A binder for this site on an Arc family DNA-binding protein faced a mixed chemical problem. The largely helical surface combined aromatic and aliphatic side chains with acidic groups and polar loops, so greasy patches had to be covered without stranding the polar atoms beside them. The starting design was a helical minibinder of 81 residues.

Target sequence: MAETKNVTLRLPLDLAEWLTSNGESVNQAVISCAETMRRIRSVSTGELKGVFTENEWKFFADSLNGTVVNELFRCNVSALVAHCEDAERYDGAASKWGVDIVVLCEKIKSLKGANIDALYTRVESFWANLDNIDEWAKF

Starting binder sequence: SPLISLLARELLKSAGFSEEEIDRRARAIANAKSLEEARKLAPGFYRDFRKKMGDSASEDIRLIVFQWLSQILYEAEKRLQ

All structures and outcomes came from computer prediction, and none was measured. Each step made one or more replacements in the binder and was compared with the current lead, the best design up to that point.

## Step 1: Position 43

Replacing Pro43 with Ser produced a design that ranked worse. In binder helix 3, the proline had rested against target Trp127 and Leu130, whereas serine reached only Trp127. The binder shifted, and its Arg47, Arg50 and Tyr74 lost their packing against target Leu130, Ala128 and Asn70, respectively. A small polar side chain probably filled this nonpolar spot less well than the ring.

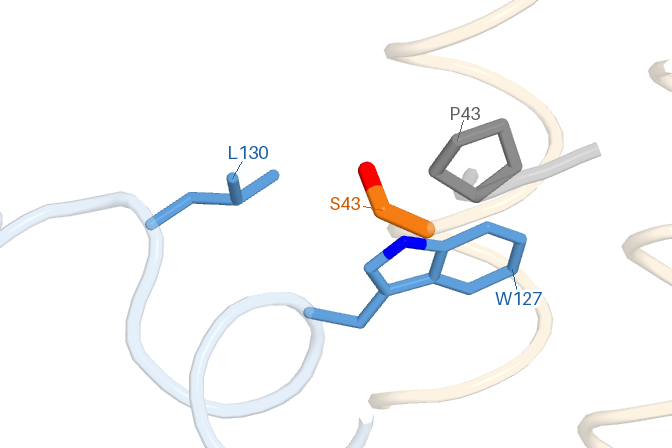
Pro43 to Ser beside target Trp127 and Leu130, with the old side chain gray, the new one orange and target residues blue. Dashes in these pictures mark polar contacts in a single prediction; only those that persist from model to model count as bonds in the text.

## Step 2: Position 41

Changing Leu41 to Ile left the ranking essentially unchanged. Neither isomer made a consistent target contact from this helix 3 position. Binder Leu63 gained a contact with target Ser42, to no evident benefit, and the starting design remained the current lead.

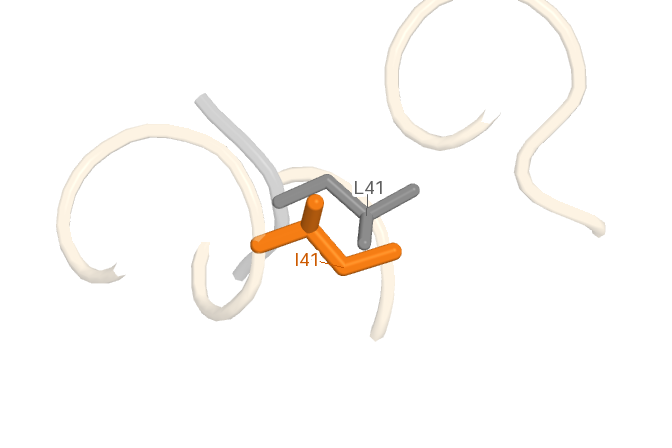
Leu41 to Ile, with no target residue close enough to draw.

## Step 3: Positions 60 and 66

Asp60 to Gly with Phe66 to Ile was strongly disfavored by the calculation, which could not place the binder reliably. In helix 4, Asp60 had touched target Ile40 and Arg41, while Phe66 had nestled among target Val69, Tyr120, Val123, Glu124 and Trp127. Isoleucine may have underfilled that pocket, and glycine may have loosened the helix; the two effects were not separable.

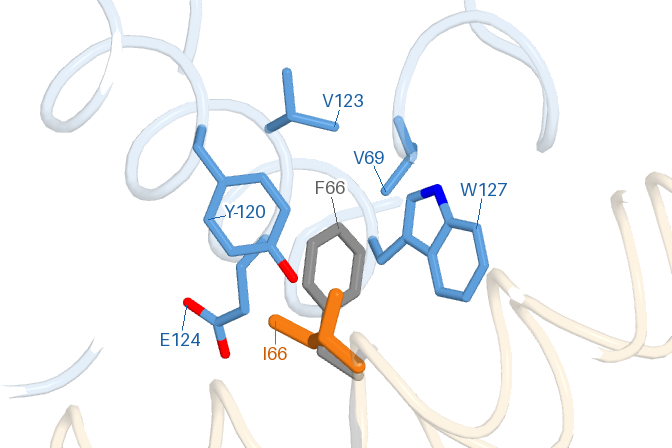
Phe66 to Ile, overlaid on the earlier pose, among target Val69, Tyr120, Val123, Glu124 and Trp127.

## Step 4: Positions 5, 46 and 77

The combination of Ser5 to Asn, Tyr46 to Glu and Glu77 to Lys was much less likely to bind, by the model. No dependable complex emerged. Ser5 had made no regular contact, but Tyr46 had hydrogen-bonded to target Glu124 and leaned on Trp127. Glu77 had hydrogen-bonded to the target backbone at Gly66 and Thr67. An acid introduced beside Glu124 and the charge reversal at position 77 were both plausible causes.

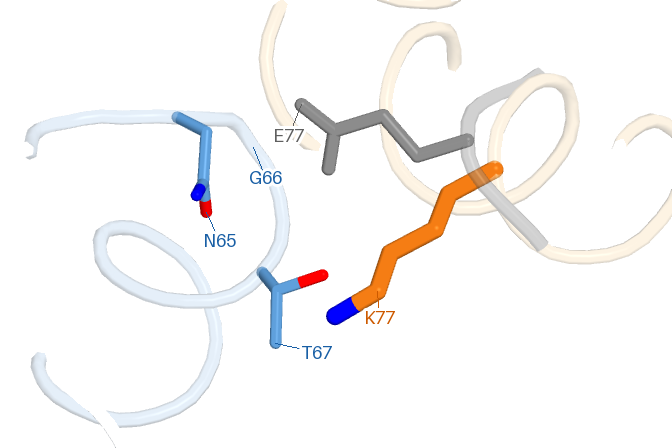
Glu77 to Lys, overlaid on the earlier pose, near target Asn65, Gly66 and Thr67.

## Step 5: Positions 2, 3 and 66

With Pro2 to Ser, Leu3 to Glu and Phe66 to Leu, the design ranked far lower and had no trustworthy pose. In helix 1, Pro2 had touched target Asn22, and Leu3 had covered target Trp18, Cys33 and Thr36. The variant put a charge on that mostly nonpolar patch and also removed the aromatic ring at position 66, either of which could have been costly.

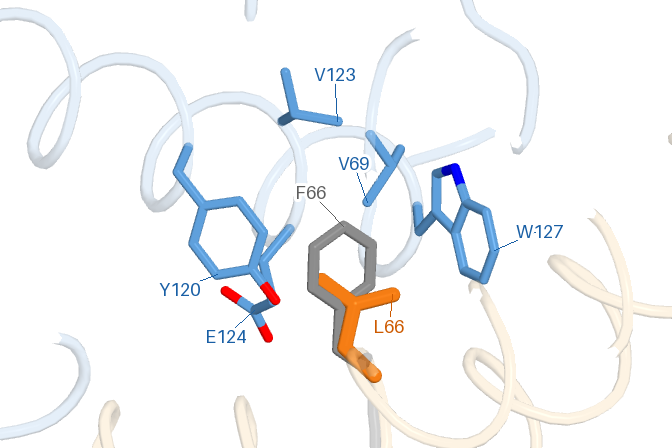
Phe66 to Leu, overlaid on the earlier pose, facing target Val69, Tyr120 and Trp127.

## Step 6: Positions 67, 68 and 74

Gln67 to His, Trp68 to Phe and Tyr74 to Phe together ranked better, and this design became the current lead. All three lay in helix 4. His67 kept the contact with target Phe73 but lacked the glutamine's hydrogen bonds to target Asn70 and Tyr120. Position 68 stayed out of the interface, and Phe74 covered target Gly66, Thr67 and Asn70 as tyrosine had. Binder Asp60 also lost touch with target Ile40. The contacts did not explain the gain, and this step could not assign it to one replacement.

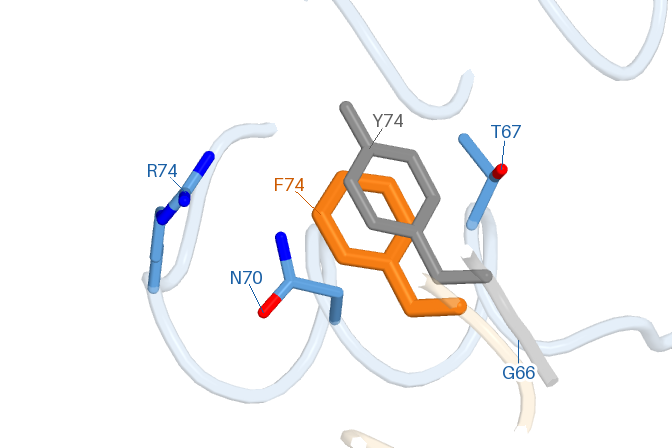
Tyr74 to Phe beside target Gly66, Thr67, Asn70 and Arg74.

## Step 7: Position 75

The calculation favored Glu75 to Asn, which was carried forward. Neither side chain engaged the target consistently from this helix 4 position, but binder Leu63 now reached target Tyr120. The benefit was presumably indirect, perhaps a small adjustment of the helix or the removal of a negative charge.

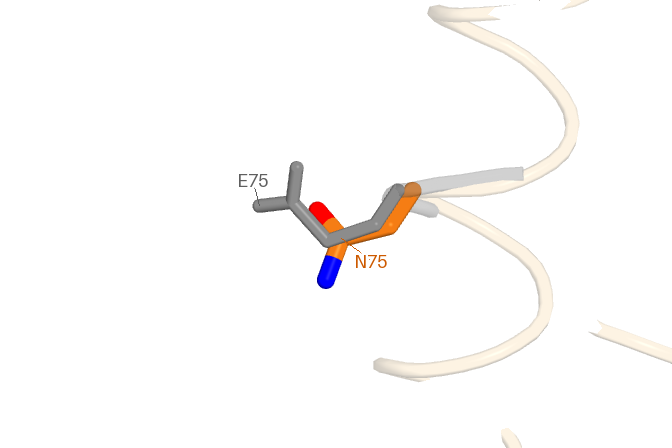
Glu75 to Asn, with no target residue within drawing range.

## Step 8: Positions 73 and 74

Leu73 to Thr paired with Phe74 to Thr ranked far worse, and the binding mode became uncertain. Leu73 had spanned target Gly66 and Trp127, with Phe74 alongside on Gly66, Thr67 and Asn70. Two short, polar, beta-branched residues probably offered less cover and supported helix 4 less well.

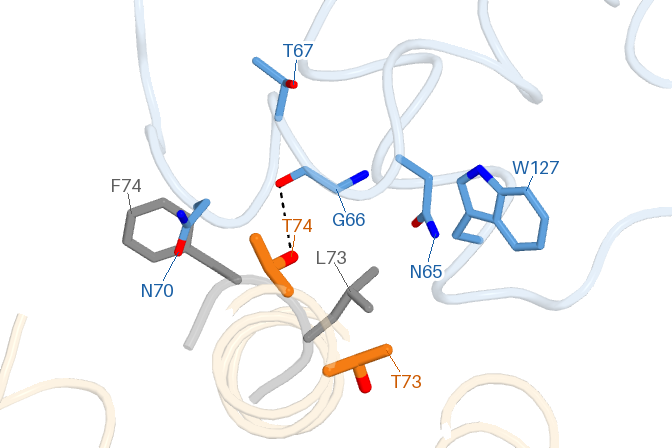
Leu73 to Thr and Phe74 to Thr near target Gly66, Thr67, Asn70 and Trp127.

## Step 9: Position 74

Returning Phe74 to Tyr was heavily disfavored. The ring met the same three target residues, but the salt bridge from binder Lys51 to target Asp131 disappeared, as did the contact of binder Leu63 with target Tyr120. The added hydroxyl may have nudged the whole binder. This suggested that Phe74 had contributed in step 6, although the surrounding sequence now differed.

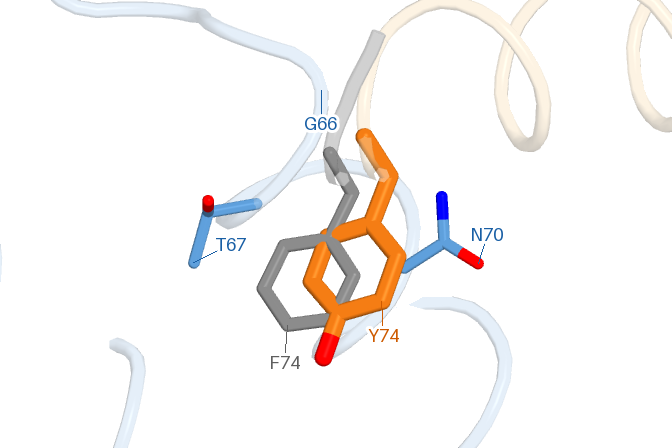
Phe74 to Tyr against target Gly66, Thr67 and Asn70.

## Step 10: Positions 43, 59 and 77

A variant carrying Pro43 to Asn, Glu59 to Gln and Glu77 to Ala ranked much lower, with no reliable placement. Glu59 had contacted target Ser42. Asparagine brought a polar group to target Trp127 and Leu130, and alanine could not reproduce the side-chain hydrogen bonds of Glu77. The share of each was unresolved.

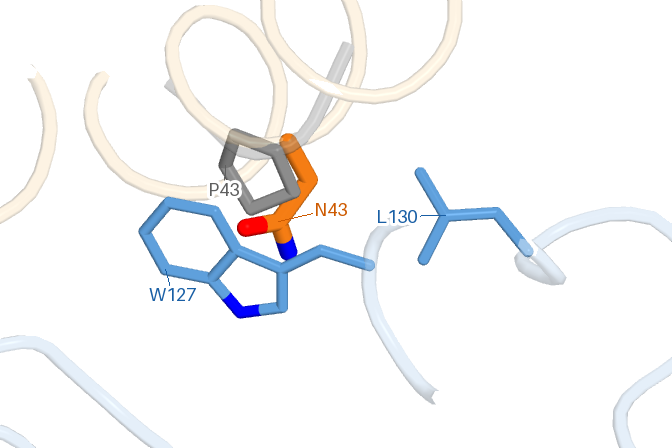
Pro43 to Asn, overlaid on the earlier pose, beside target Trp127 and Leu130.

## Step 11: Positions 47 and 50

Arg47 to Leu with Arg50 to Lys made binding far less likely, by the model, and left the pose undetermined. From helix 3, Arg47 had formed a salt bridge with target Asp131 and Arg50 another with target Glu124, while also touching Leu130 and Ala128, respectively. Leucine could not pair with an acid, and lysine offered fewer hydrogen-bond donors, so both may have mattered.

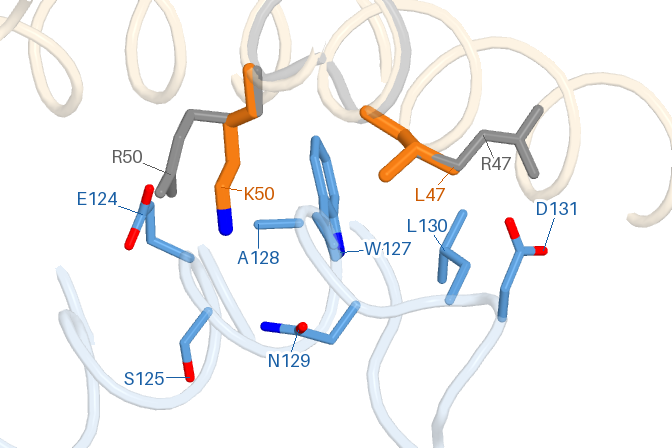
Arg47 to Leu and Arg50 to Lys, overlaid on the earlier pose, near target Glu124, Ala128, Leu130 and Asp131.

## Step 12: Positions 4, 66 and 77

Ile4 to Ala, Phe66 to Leu and Glu77 to Asp jointly ranked far worse. The model found no convincing arrangement. Each replacement shrank a contacting side chain: Ile4 on target Thr36, Phe66 in its pocket and Glu77 at target Gly66 and Thr67. Lost reach was a possible cause at any of them.

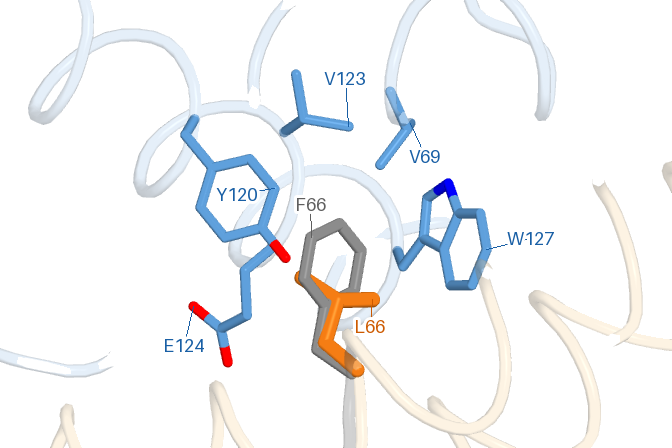
Phe66 to Leu, overlaid on the earlier pose, among target Val69, Tyr120, Val123 and Trp127.

## Step 13: Positions 1, 43 and 46

The calculation strongly disfavored Ser1 to His combined with Pro43 to Phe and Tyr46 to Asn, giving no secure pose. Ser1 had only grazed target Ser32. The other two replacements remodelled the surface facing target Trp127, where phenylalanine may have been too bulky and asparagine too short to preserve the tyrosine's hydrogen bond to target Glu124.

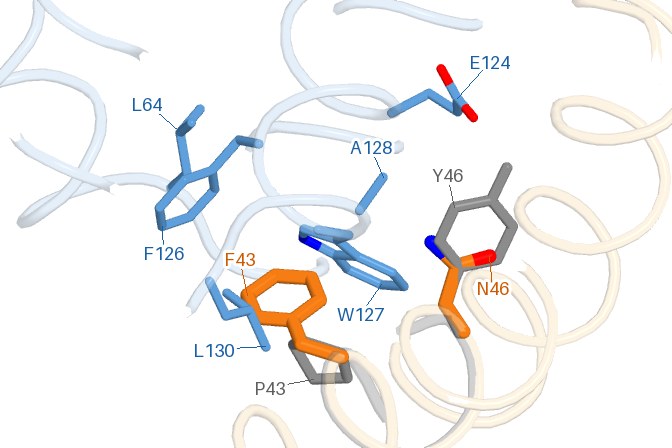
Pro43 to Phe and Tyr46 to Asn, overlaid on the earlier pose, near target Glu124, Trp127 and Leu130.

## Step 14: Position 69

Leu69 to Val ranked far lower, and the binder could no longer be positioned with confidence. The leucine had merely brushed target Trp127, too little to explain the drop. Valine, shorter and less suited to helices, may have disturbed helix 4 or the binder's own packing.

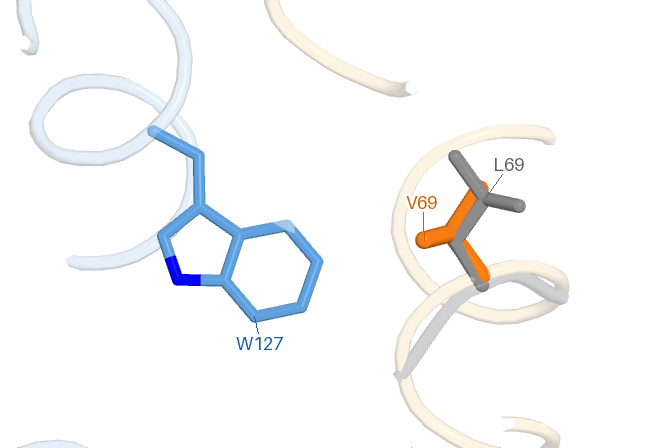
Leu69 to Val, overlaid on the earlier pose, near target Trp127.

## Step 15: Position 50

On its own, Arg50 to Lys ranked much worse. Lysine retained the salt bridge to target Glu124 and the contact with Ala128. However, binder Glu59 moved close to the like-charged Glu124, while binder Lys51 and Leu63 lost target Asp131 and Tyr120, respectively. A new contact between binder Leu69 and target Trp127 did not compensate. Arginine's geometry, beyond its charge, seemed to hold the interface in register.

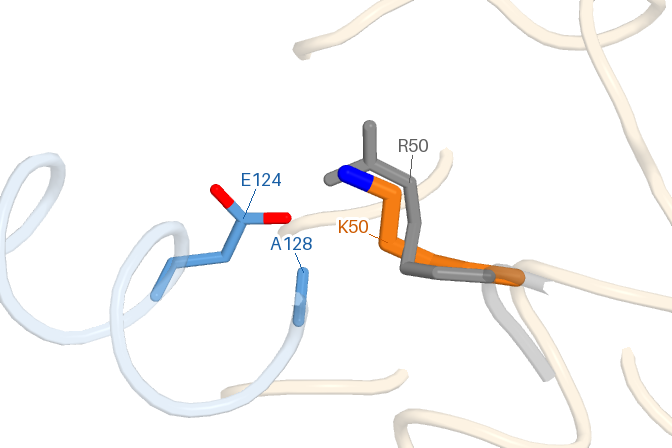
Arg50 to Lys beside target Glu124 and Ala128.

## Step 16: Position 77

Glu77 to Arg was far less likely to bind, by the model, and yielded no credible pose. The glutamate had probably accepted hydrogen bonds from the backbone amides of target Gly66 and Thr67, which arginine's donor-rich side chain could not do. This single replacement supported a role for position 77 in the earlier combinations.

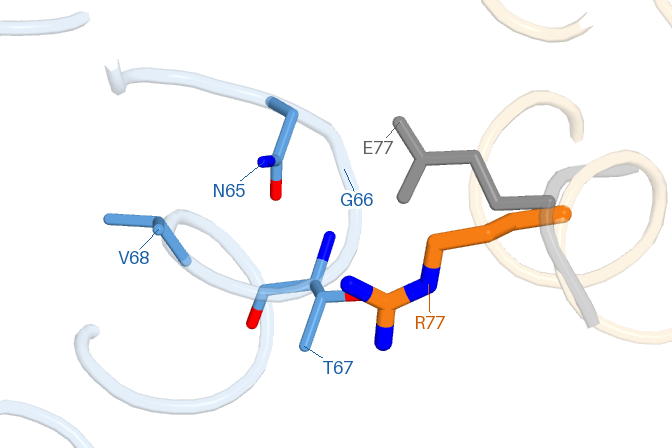
Glu77 to Arg, overlaid on the earlier pose, near target Asn65, Gly66, Thr67 and Val68.

## Step 17: Positions 73 and 77

Leu73 to Tyr together with Glu77 to Asp was sharply disfavored, leaving the complex poorly defined. Tyrosine may have crowded the space between target Gly66 and Trp127. Aspartate preserved the charge but, one carbon shorter, may have fallen short of the target backbone. Neither was tested alone.

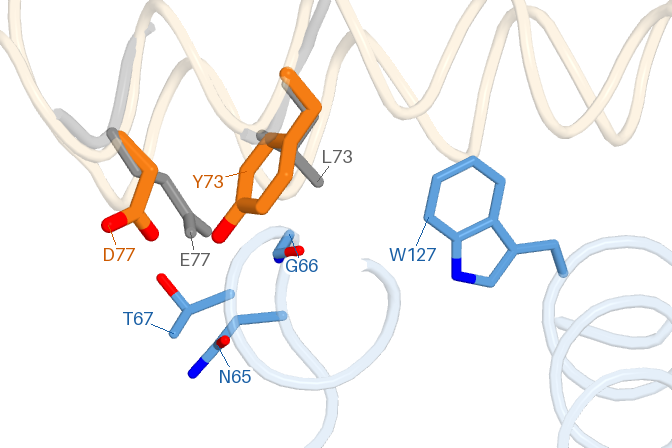
Leu73 to Tyr and Glu77 to Asp, overlaid on the earlier pose, near target Gly66, Thr67 and Trp127.

## Step 18: Positions 44 and 63

Gly44 to Arg with Leu63 to Met ranked higher and became the current lead. Like the glycine, Arg44 only skimmed target Leu130. Met63 kept the contacts with target Tyr120 and Glu124 and exchanged Ile40 for Ser42. Flexible methionine may have fitted better, or replacing glycine may have steadied helix 3; the credit could not be divided.

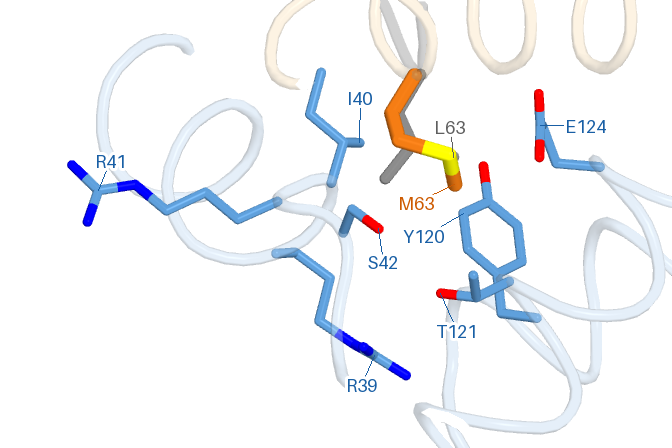
Leu63 to Met near target Ile40, Ser42, Tyr120 and Glu124.

## Step 19: Position 43

Pro43 to Met ranked far worse, with no well-supported pose. Methionine was nonpolar, yet it did not stand in for proline against target Trp127 and Leu130. Taken with the serine result, this pointed to the ring's compact shape or its backbone constraint as the useful property.

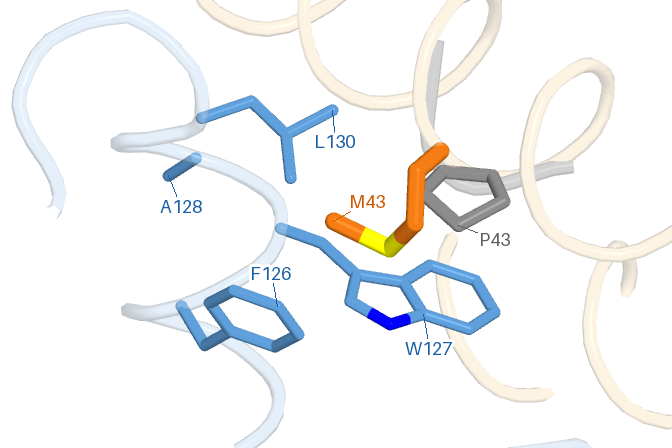
Pro43 to Met, overlaid on the earlier pose, near target Trp127 and Leu130.

## What the predictions favored

The best design came from step 18. It ranked far better than the start, had a confidently predicted interface, and carried Arg44, Met63, His67, Phe68, Phe74 and Asn75.

Final binder sequence: SPLISLLARELLKSAGFSEEEIDRRARAIANAKSLEEARKLAPRFYRDFRKKMGDSASEDIRMIVFHFLSQILFNAEKRLQ

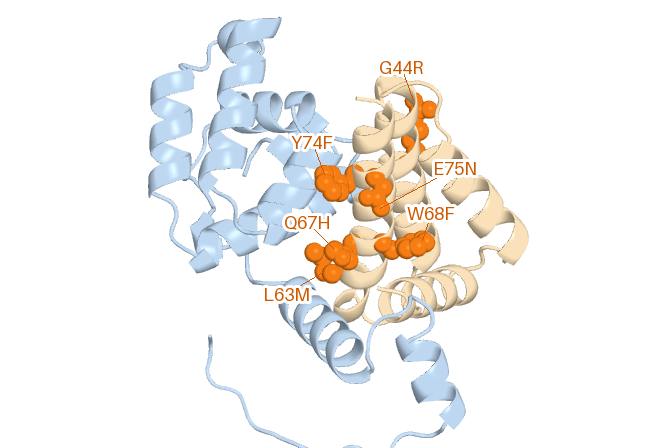
The final complex, with the target pale blue, the binder pale orange and side chains that differ from the start as orange spheres.

The predictions favored a nonpolar shell around target Trp127, built from binder Pro43, Tyr46, Phe66 and Leu73. Binder Phe74 covered target Gly66, Thr67 and Asn70, while binder Met63 and His67 met target Tyr120, the histidine by a hydrogen bond in the final model. Binder Leu3 and Ile4 covered a separate patch around target Trp18 and Thr36. Around these, the model favored an acid with glutamate's reach at binder position 77 for the target backbone, and binder Arg47, Arg50 and Lys51 opposite target Glu124 and Asp131.

Single replacements gave the firmest guidance: keep Pro43, Arg50, Leu69, Phe74 and Glu77, and prefer Asn to Glu at position 75. The case for Leu3, Ile4, Tyr46, Arg47, Phe66 and Leu73 rested on contacts and combined replacements. The calculations argued against reversing the charge at position 77, shrinking the nonpolar contacts, and assuming that a similar residue would serve, since Lys50, Val69 and Tyr74 each ranked far lower.